# Mutants of a minibinder against L-fucose mutarotase

Target, bacterial L-fucose mutarotase: MNAHIARHCLMLDLRNDPTVIAQYDAYHEAVWPEVLEALKASGIVDMTIWRRETRLVMLIKTEPDFSFDKLVAGPDVHPRVTEWNALMASFQQPLPNASTKEWQPAKLAFNMQTQLKRP

Starting minibinder: NFAGLPPAERARRERIEEIKEDLKQNIGFLKMQEERGLTGAKAQELAEMARKRIVELKQELREVLAQ

Predicted structure:
Amino acid sequence: MNAHIARHCLMLDLRNDPTVIAQYDAYHEAVWPEVLEALKASGIVDMTIWRRETRLVMLIKTEPDFSFDKLVAGPDVHPRVTEWNALMASFQQPLPNASTKEWQPAKLAFNMQTQLKRP
Amino acid sequence: NFAGLPPAERARRERIEEIKEDLKQNIGFLKMQEERGLTGAKAQELAEMARKRIVELKQELREVLAQ
Repeated sequence: MNAHIARHCLMLDLRNDPTVIAQYDAYHEAVWPEVLEALKASGIVDMTIWRRETRLVMLIKTEPDFSFDKLVAGPDVHPRVTEWNALMASFQQPLPNASTKEWQPAKLAFNMQTQLKRP
Repeated sequence: NFAGLPPAERARRERIEEIKEDLKQNIGFLKMQEERGLTGAKAQELAEMARKRIVELKQELREVLAQ
């Protein structure tokens, strides 16, 4: 049933403005229901977003066929989801040396369980 | 699109648009809090931050427009 859950780690920054940071946190205390439903429908099984100063880290568990493109583009995207994404973009900025405000995947550097299973 | 303008005028017009977007963001945040009935101490602190930012942005806009 859930034997093929994939894990992802993504990063992004917030604009370095105390008001932006505070408002970002406040919006995420009660994410809009349409957004939560879209996340579930897209194949996301679980999601957390962590913030330290301006740095964001998103940790998600997904079904194997998940694609981020399914969240932000498509004929069935709810208008409130489009509105939410535009609002979030207004808080965000690219990581240093990145050219886009899109969430950037982090490379898996270490997995303890994989190494414990080596013969 | 401000292509073709002198660099200083392009910067001025770009700043005007940034201020307008920041005003919309802060005003929208206050509306969100009102719609959700958020009234606790933390909500009041966030609302005051947003109101202060709006005042600052309106003042900056007035100054940029007078240039």

All structures and binding outcomes here are computational predictions, and none has been tested by experiment.

## 1. Positions 49 and 58

With M49->F and K58->L in its second helix, the binder was predicted to hold the target more loosely. Binder M49 had rested against target P18 and A22, while binder K58 had no lasting contact. The mutant could not be placed reliably, so a poor fit of the rigid ring was only a possibility. The starting design remained the parent sequence.

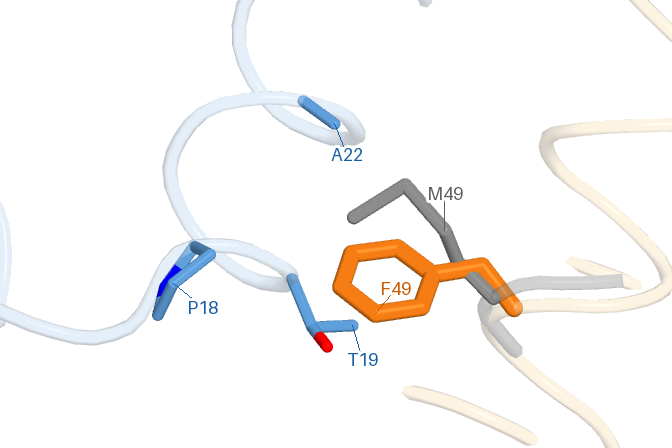
M49->F beside target P18, T19 and A22, with the old side chain gray, the new one orange and target residues blue. Each close-up shows one of several predicted models, with close polar atoms joined by dashes; some don't hold up in repeat predictions, and the text doesn't count them.

## 2. Positions 29 and 53

The F29->I, R53->Q mutant showed greatly reduced predicted binding and was dropped. F29, in the binder's first helix, had lain across target Q23, A26 and Y27, whereas binder R53 only grazed target D17 and T19. No dependable binding mode emerged. A branched isoleucine may cover that surface less well than a flat ring, although either mutation could have contributed.

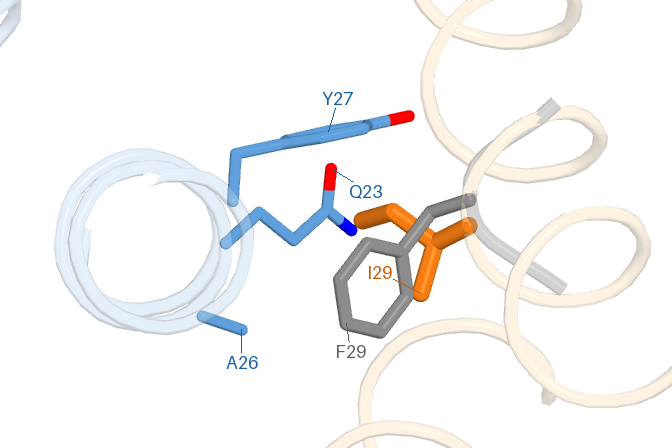
F29->I, overlaid on the parent's pose, with target Q23, A26 and Y27.

## 3. Positions 32 and 46

Due to M32->I and L46->M, the modelled interaction was undermined, and the parent sequence was kept. Binder M32, in the first helix, had packed against target Y27, and binder L46, in the second, had brushed target A22 and A26. Isoleucine may have lacked the reach for Y27, but the mutant's placement was too uncertain to tell.

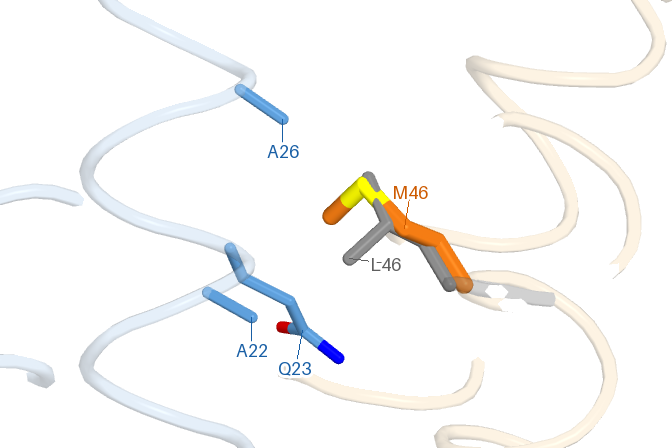
L46->M near target A22, Q23 and A26.

## 4. Positions 22 and 46

Swapped into the parent sequence, D22->E and L46->K impaired predicted binding and were not retained. Binder D22, in the first helix, had formed a salt bridge with target R15. Glutamate keeps the charge but holds it farther out, and lysine put a charge where leucine had skimmed two target alanines. Either might have hurt, and there was no reliable structure to decide between them.

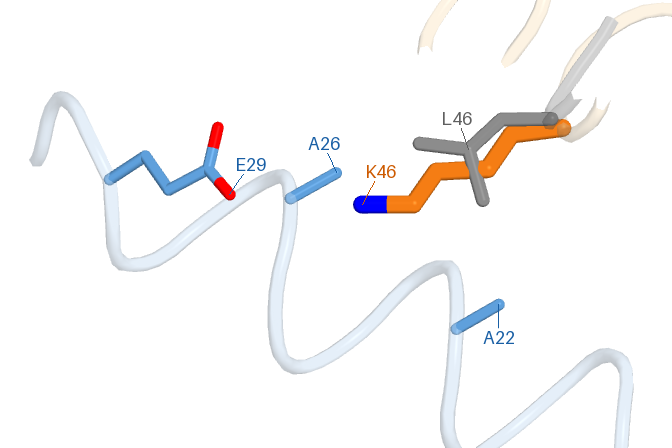
L46->K near target A22, A26 and E29.

## 5. Positions 18 and 32

Once E18->Q and M32->Y were introduced in the first helix, the binder was predicted to bind more tightly. Binder Y32 packed against target Y27 as methionine had, perhaps offering the ring a broader face. Binder Q18 lightly touched target R15, where glutamate had made no steady contact. The gain belonged to the pair, and this mutant became the parent sequence.

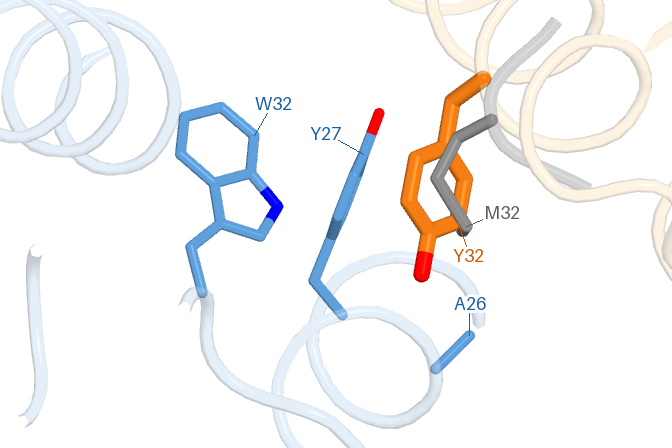
M32->Y with target A26, Y27 and W32.

## 6. Positions 49 and 50

The M49->Q, A50->N mutant showed much weaker computed binding and was set aside. Binder M49 had covered target P18, T19 and A22, and binder A50 had just reached target Q23. The new contacts could not be established, but a polar amide at position 49 plausibly suited that largely nonpolar patch less well.

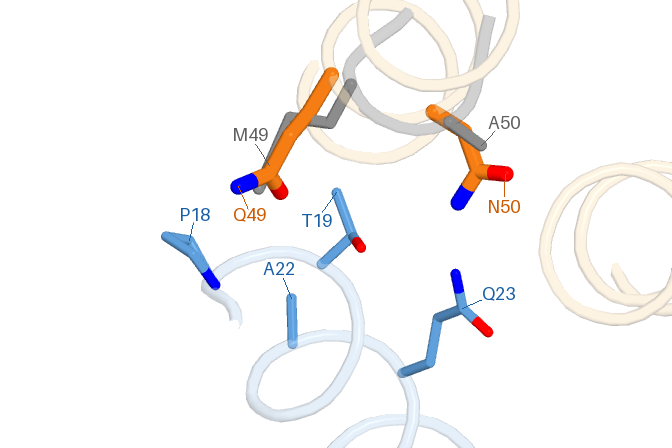
M49->Q and A50->N with target P18, T19, A22 and Q23.

## 7. Positions 22 and 29

Due to D22->Q and F29->T, the predicted interaction was severely undermined, so the parent sequence stood. Glutamine removed a negative charge lying near target D17, but that same charge had paired with target R15. Threonine replaced the ring spanning target Q23, A26 and Y27 with a much smaller group. Both losses probably mattered, though no trustworthy complex was obtained.

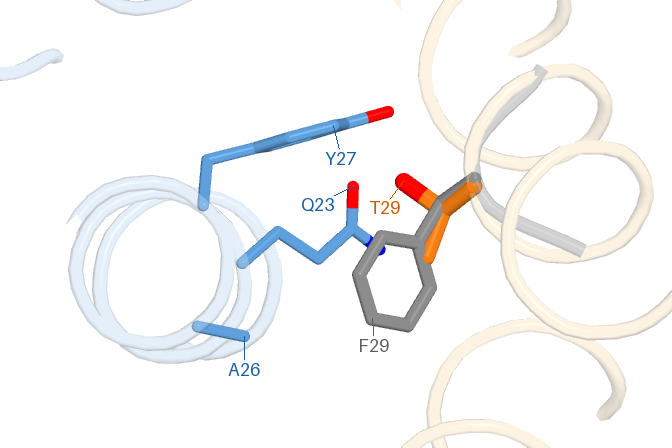
F29->T, overlaid on the parent's pose, with target Q23, A26 and Y27.

## 8. Positions 28 and 49

Placed in the parent sequence, G28->S and M49->L sharply impaired modelled binding and were discarded. Binder S28 grazed target Y27 just as glycine had. Binder L49 still met target T19 but lost P18 and A22. This suggested that the patch needed methionine's length and flexibility as well as its nonpolar character.

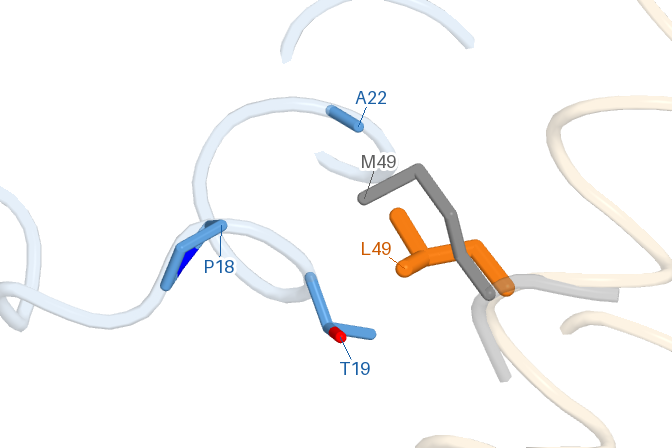
M49->L beside target P18, T19 and A22.

## 9. Positions 29 and 46

Once it carried F29->Q and L46->M, the binder was expected to bind more loosely. It shifted on the target. Binder Q29 hydrogen-bonded to target Y27 and lay against Y27, W32 and L87, giving up the ring's contacts with Q23 and A26, while binder M46 settled on target A26 and Y27.

Elsewhere, binder Q18, Q25 and Y32 gained packing with target R15, L87 and R80, respectively, but Q25 lost its hydrogen bond to target R15 and its contact with F91. The new arrangement apparently did not repay these losses, and the parent sequence stayed.

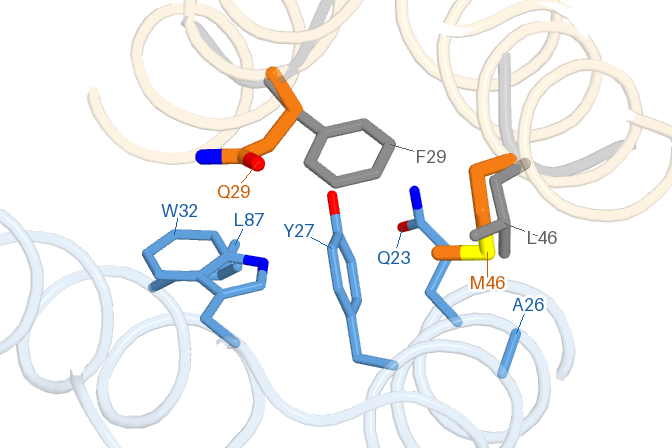
F29->Q and L46->M, with the old binder overlaid on the new pose, among target Q23, A26, Y27, W32 and L87.

## 10. Positions 18 and 42

The Q18->H, K42->N mutant showed far poorer predicted binding and was not kept. Binder K42, in the second helix, had formed a salt bridge with target E29, which neutral asparagine could not replace. Binder H18 also lost glutamine's light touch on target R15. Since both contacts vanished together, neither could take the blame alone.

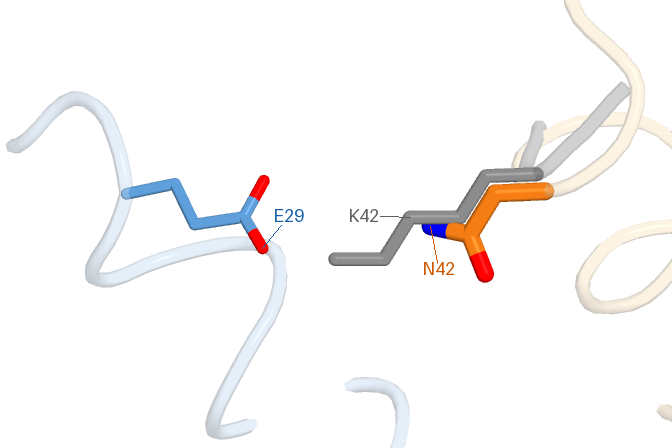
K42->N with target E29.

## 11. Positions 49 and 59

Due to M49->A and Q59->R, the computed interaction was weakened, leaving the parent sequence in place. Alanine barely reached target T19 and left P18 and A22 uncovered, and binder R53 also lost its packing against T19. Binder position 59 had no stable contact before or after, so shortening residue 49 was the likelier cause.

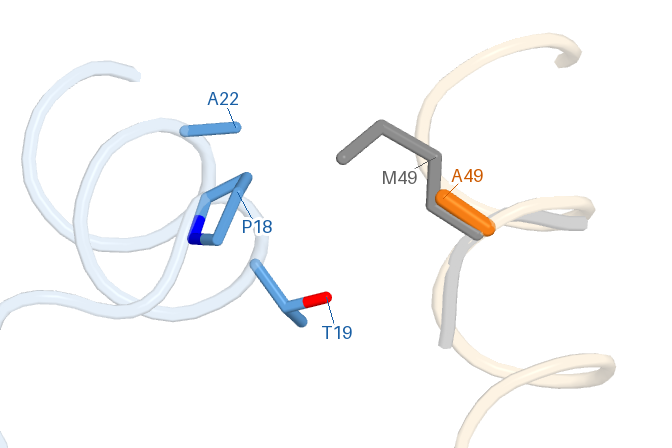
M49->A beside target P18, T19 and A22.

## 12. Positions 18 and 21

Swapped into the parent sequence, Q18->E and E21->Y greatly impaired predicted binding and were rejected. Binder Y21 packed against target S90, which glutamate had only brushed. However, binder E18 lost touch with target R15, and binder R53 came away from target T19. These modest changes did not readily explain so large a decline.

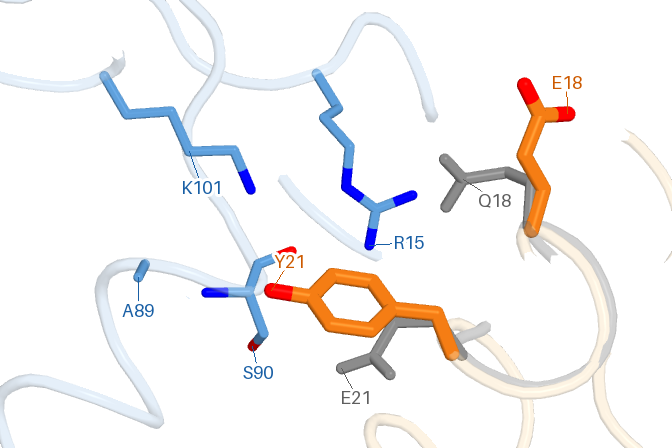
E21->Y and Q18->E with target R15, A89, S90 and K101.

## 13. Positions 46 and 53

With L46->E and R53->I, the binder was predicted to bind far more loosely, and neither mutation was kept. In this parent sequence, R53 formed a salt bridge with target D17 and leaned on T19. Isoleucine could not pair with D17, and glutamate brought a charge near target A22 and A26. These explanations stayed tentative because the mutant had no well-defined placement.

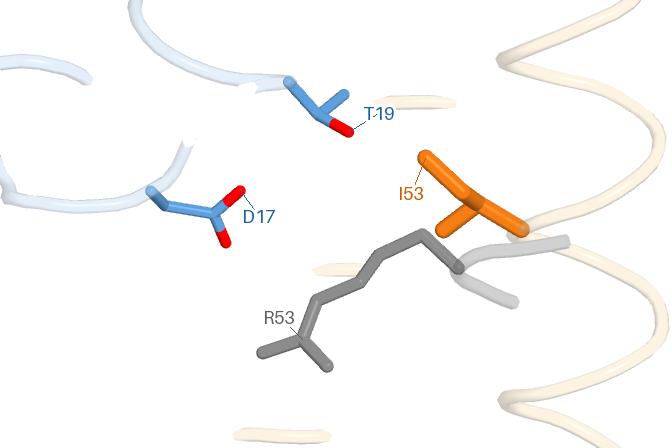
R53->I with target D17 and T19.

## 14. Positions 25 and 50

The Q25->V, A50->S mutant showed improved predicted binding and became the parent sequence. Binder V25, in the first helix, kept the packing against target F91 but gave up a hydrogen bond to target R15. Binder S50 turned a glancing contact with target Q23 into a hydrogen bond. The small hydroxyl may have supplied the gain, although it was not tested alone.

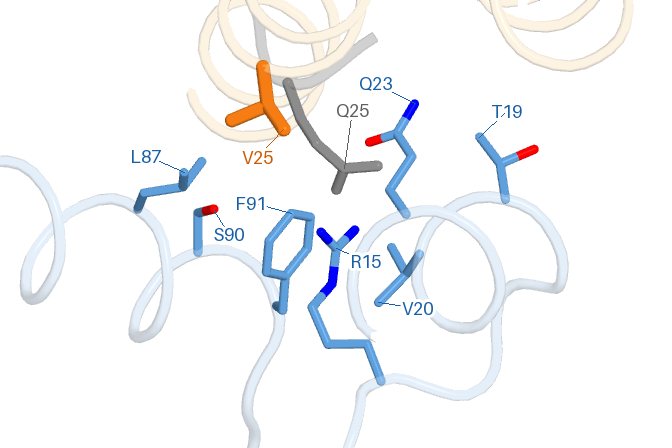
Q25->V with target R15, T19, V20, Q23, L87, S90 and F91.

## 15. Positions 21 and 25

Due to E21->Q and V25->N, the modelled interaction was reinforced, and both mutations joined the parent sequence. Binder N25 stayed against target F91 and added a hydrogen bond to S90, which valine's side chain could not make. Binder Q21 also made fuller contact with S90. These gains apparently outweighed two costs: binder K42 lost its salt bridge to target E29, and binder R15 came near the like-charged target R15.

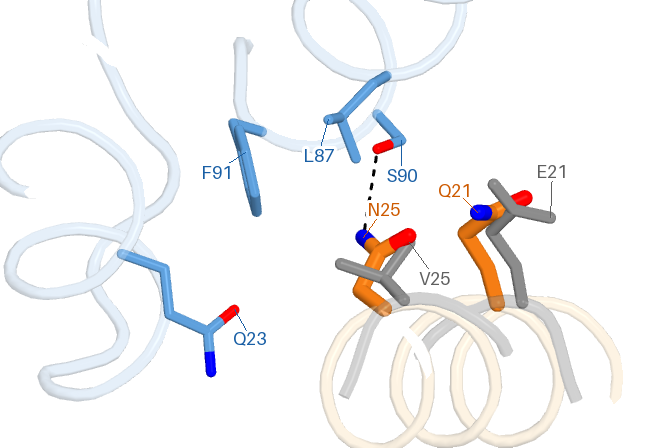
V25->N and E21->Q with target Q23, L87, S90 and F91.

## 16. Positions 29 and 53

Introduced into the parent sequence, F29->Y and R53->H strongly impaired predicted binding and were dropped. Binder Y29 kept the contacts with target Q23, A26 and Y27, and binder L46 gained packing against target A22 and Q23. Binder H53 still met target T19, but offered D17 a hydrogen bond in place of a salt bridge. The lost charge pairing or a poorly accommodated tyrosine hydroxyl may have been responsible.

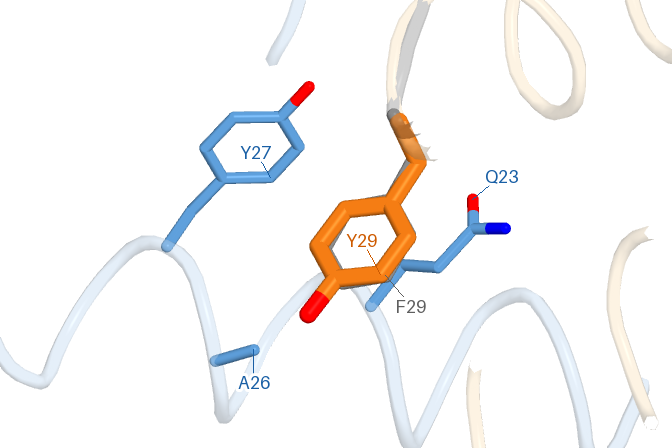
F29->Y with target Q23, A26 and Y27.

## What the target wants from a binder

Mutant 15 was the best overall, with far better predicted binding than the start. Its net mutations were E18->Q, E21->Q, Q25->N, M32->Y and A50->S.

Final sequence: NFAGLPPAERARRERIEQIKQDLKNNIGFLKYQEERGLTGAKAQELAEMSRKRIVELKQELREVLAQ

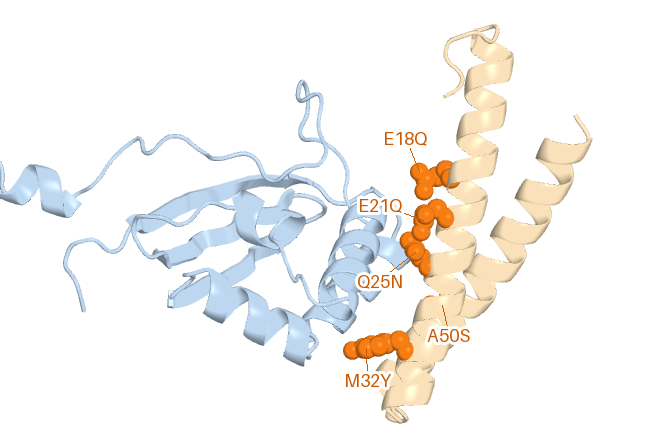
The whole final complex, with the target pale blue, the binder pale orange and side chains that differ from the start as orange spheres.

The predictions favor a core of three binder residues: phenylalanine at 29 across target Q23, A26 and Y27, tyrosine at 32 against target Y27, and a long, flexible methionine at 49 over target P18, T19 and A22.

Around that core, they favor complementary charges, with binder D22 facing target R15 and binder R53 facing target D17. Neutral polar side chains complete the interface. Binder N26 and S50 hydrogen-bond to target Q23, binder Q21 and N25 engage target S90, with N25 also resting on F91, and binder Q18 lies against target R15.

The predictions disfavor replacing binder F29 or M49, even with similar residues, lengthening or neutralizing D22, removing the charge of R53, and putting a charge at position 46. Every mutant carried two mutations, so each of these preferences is an inference from paired changes.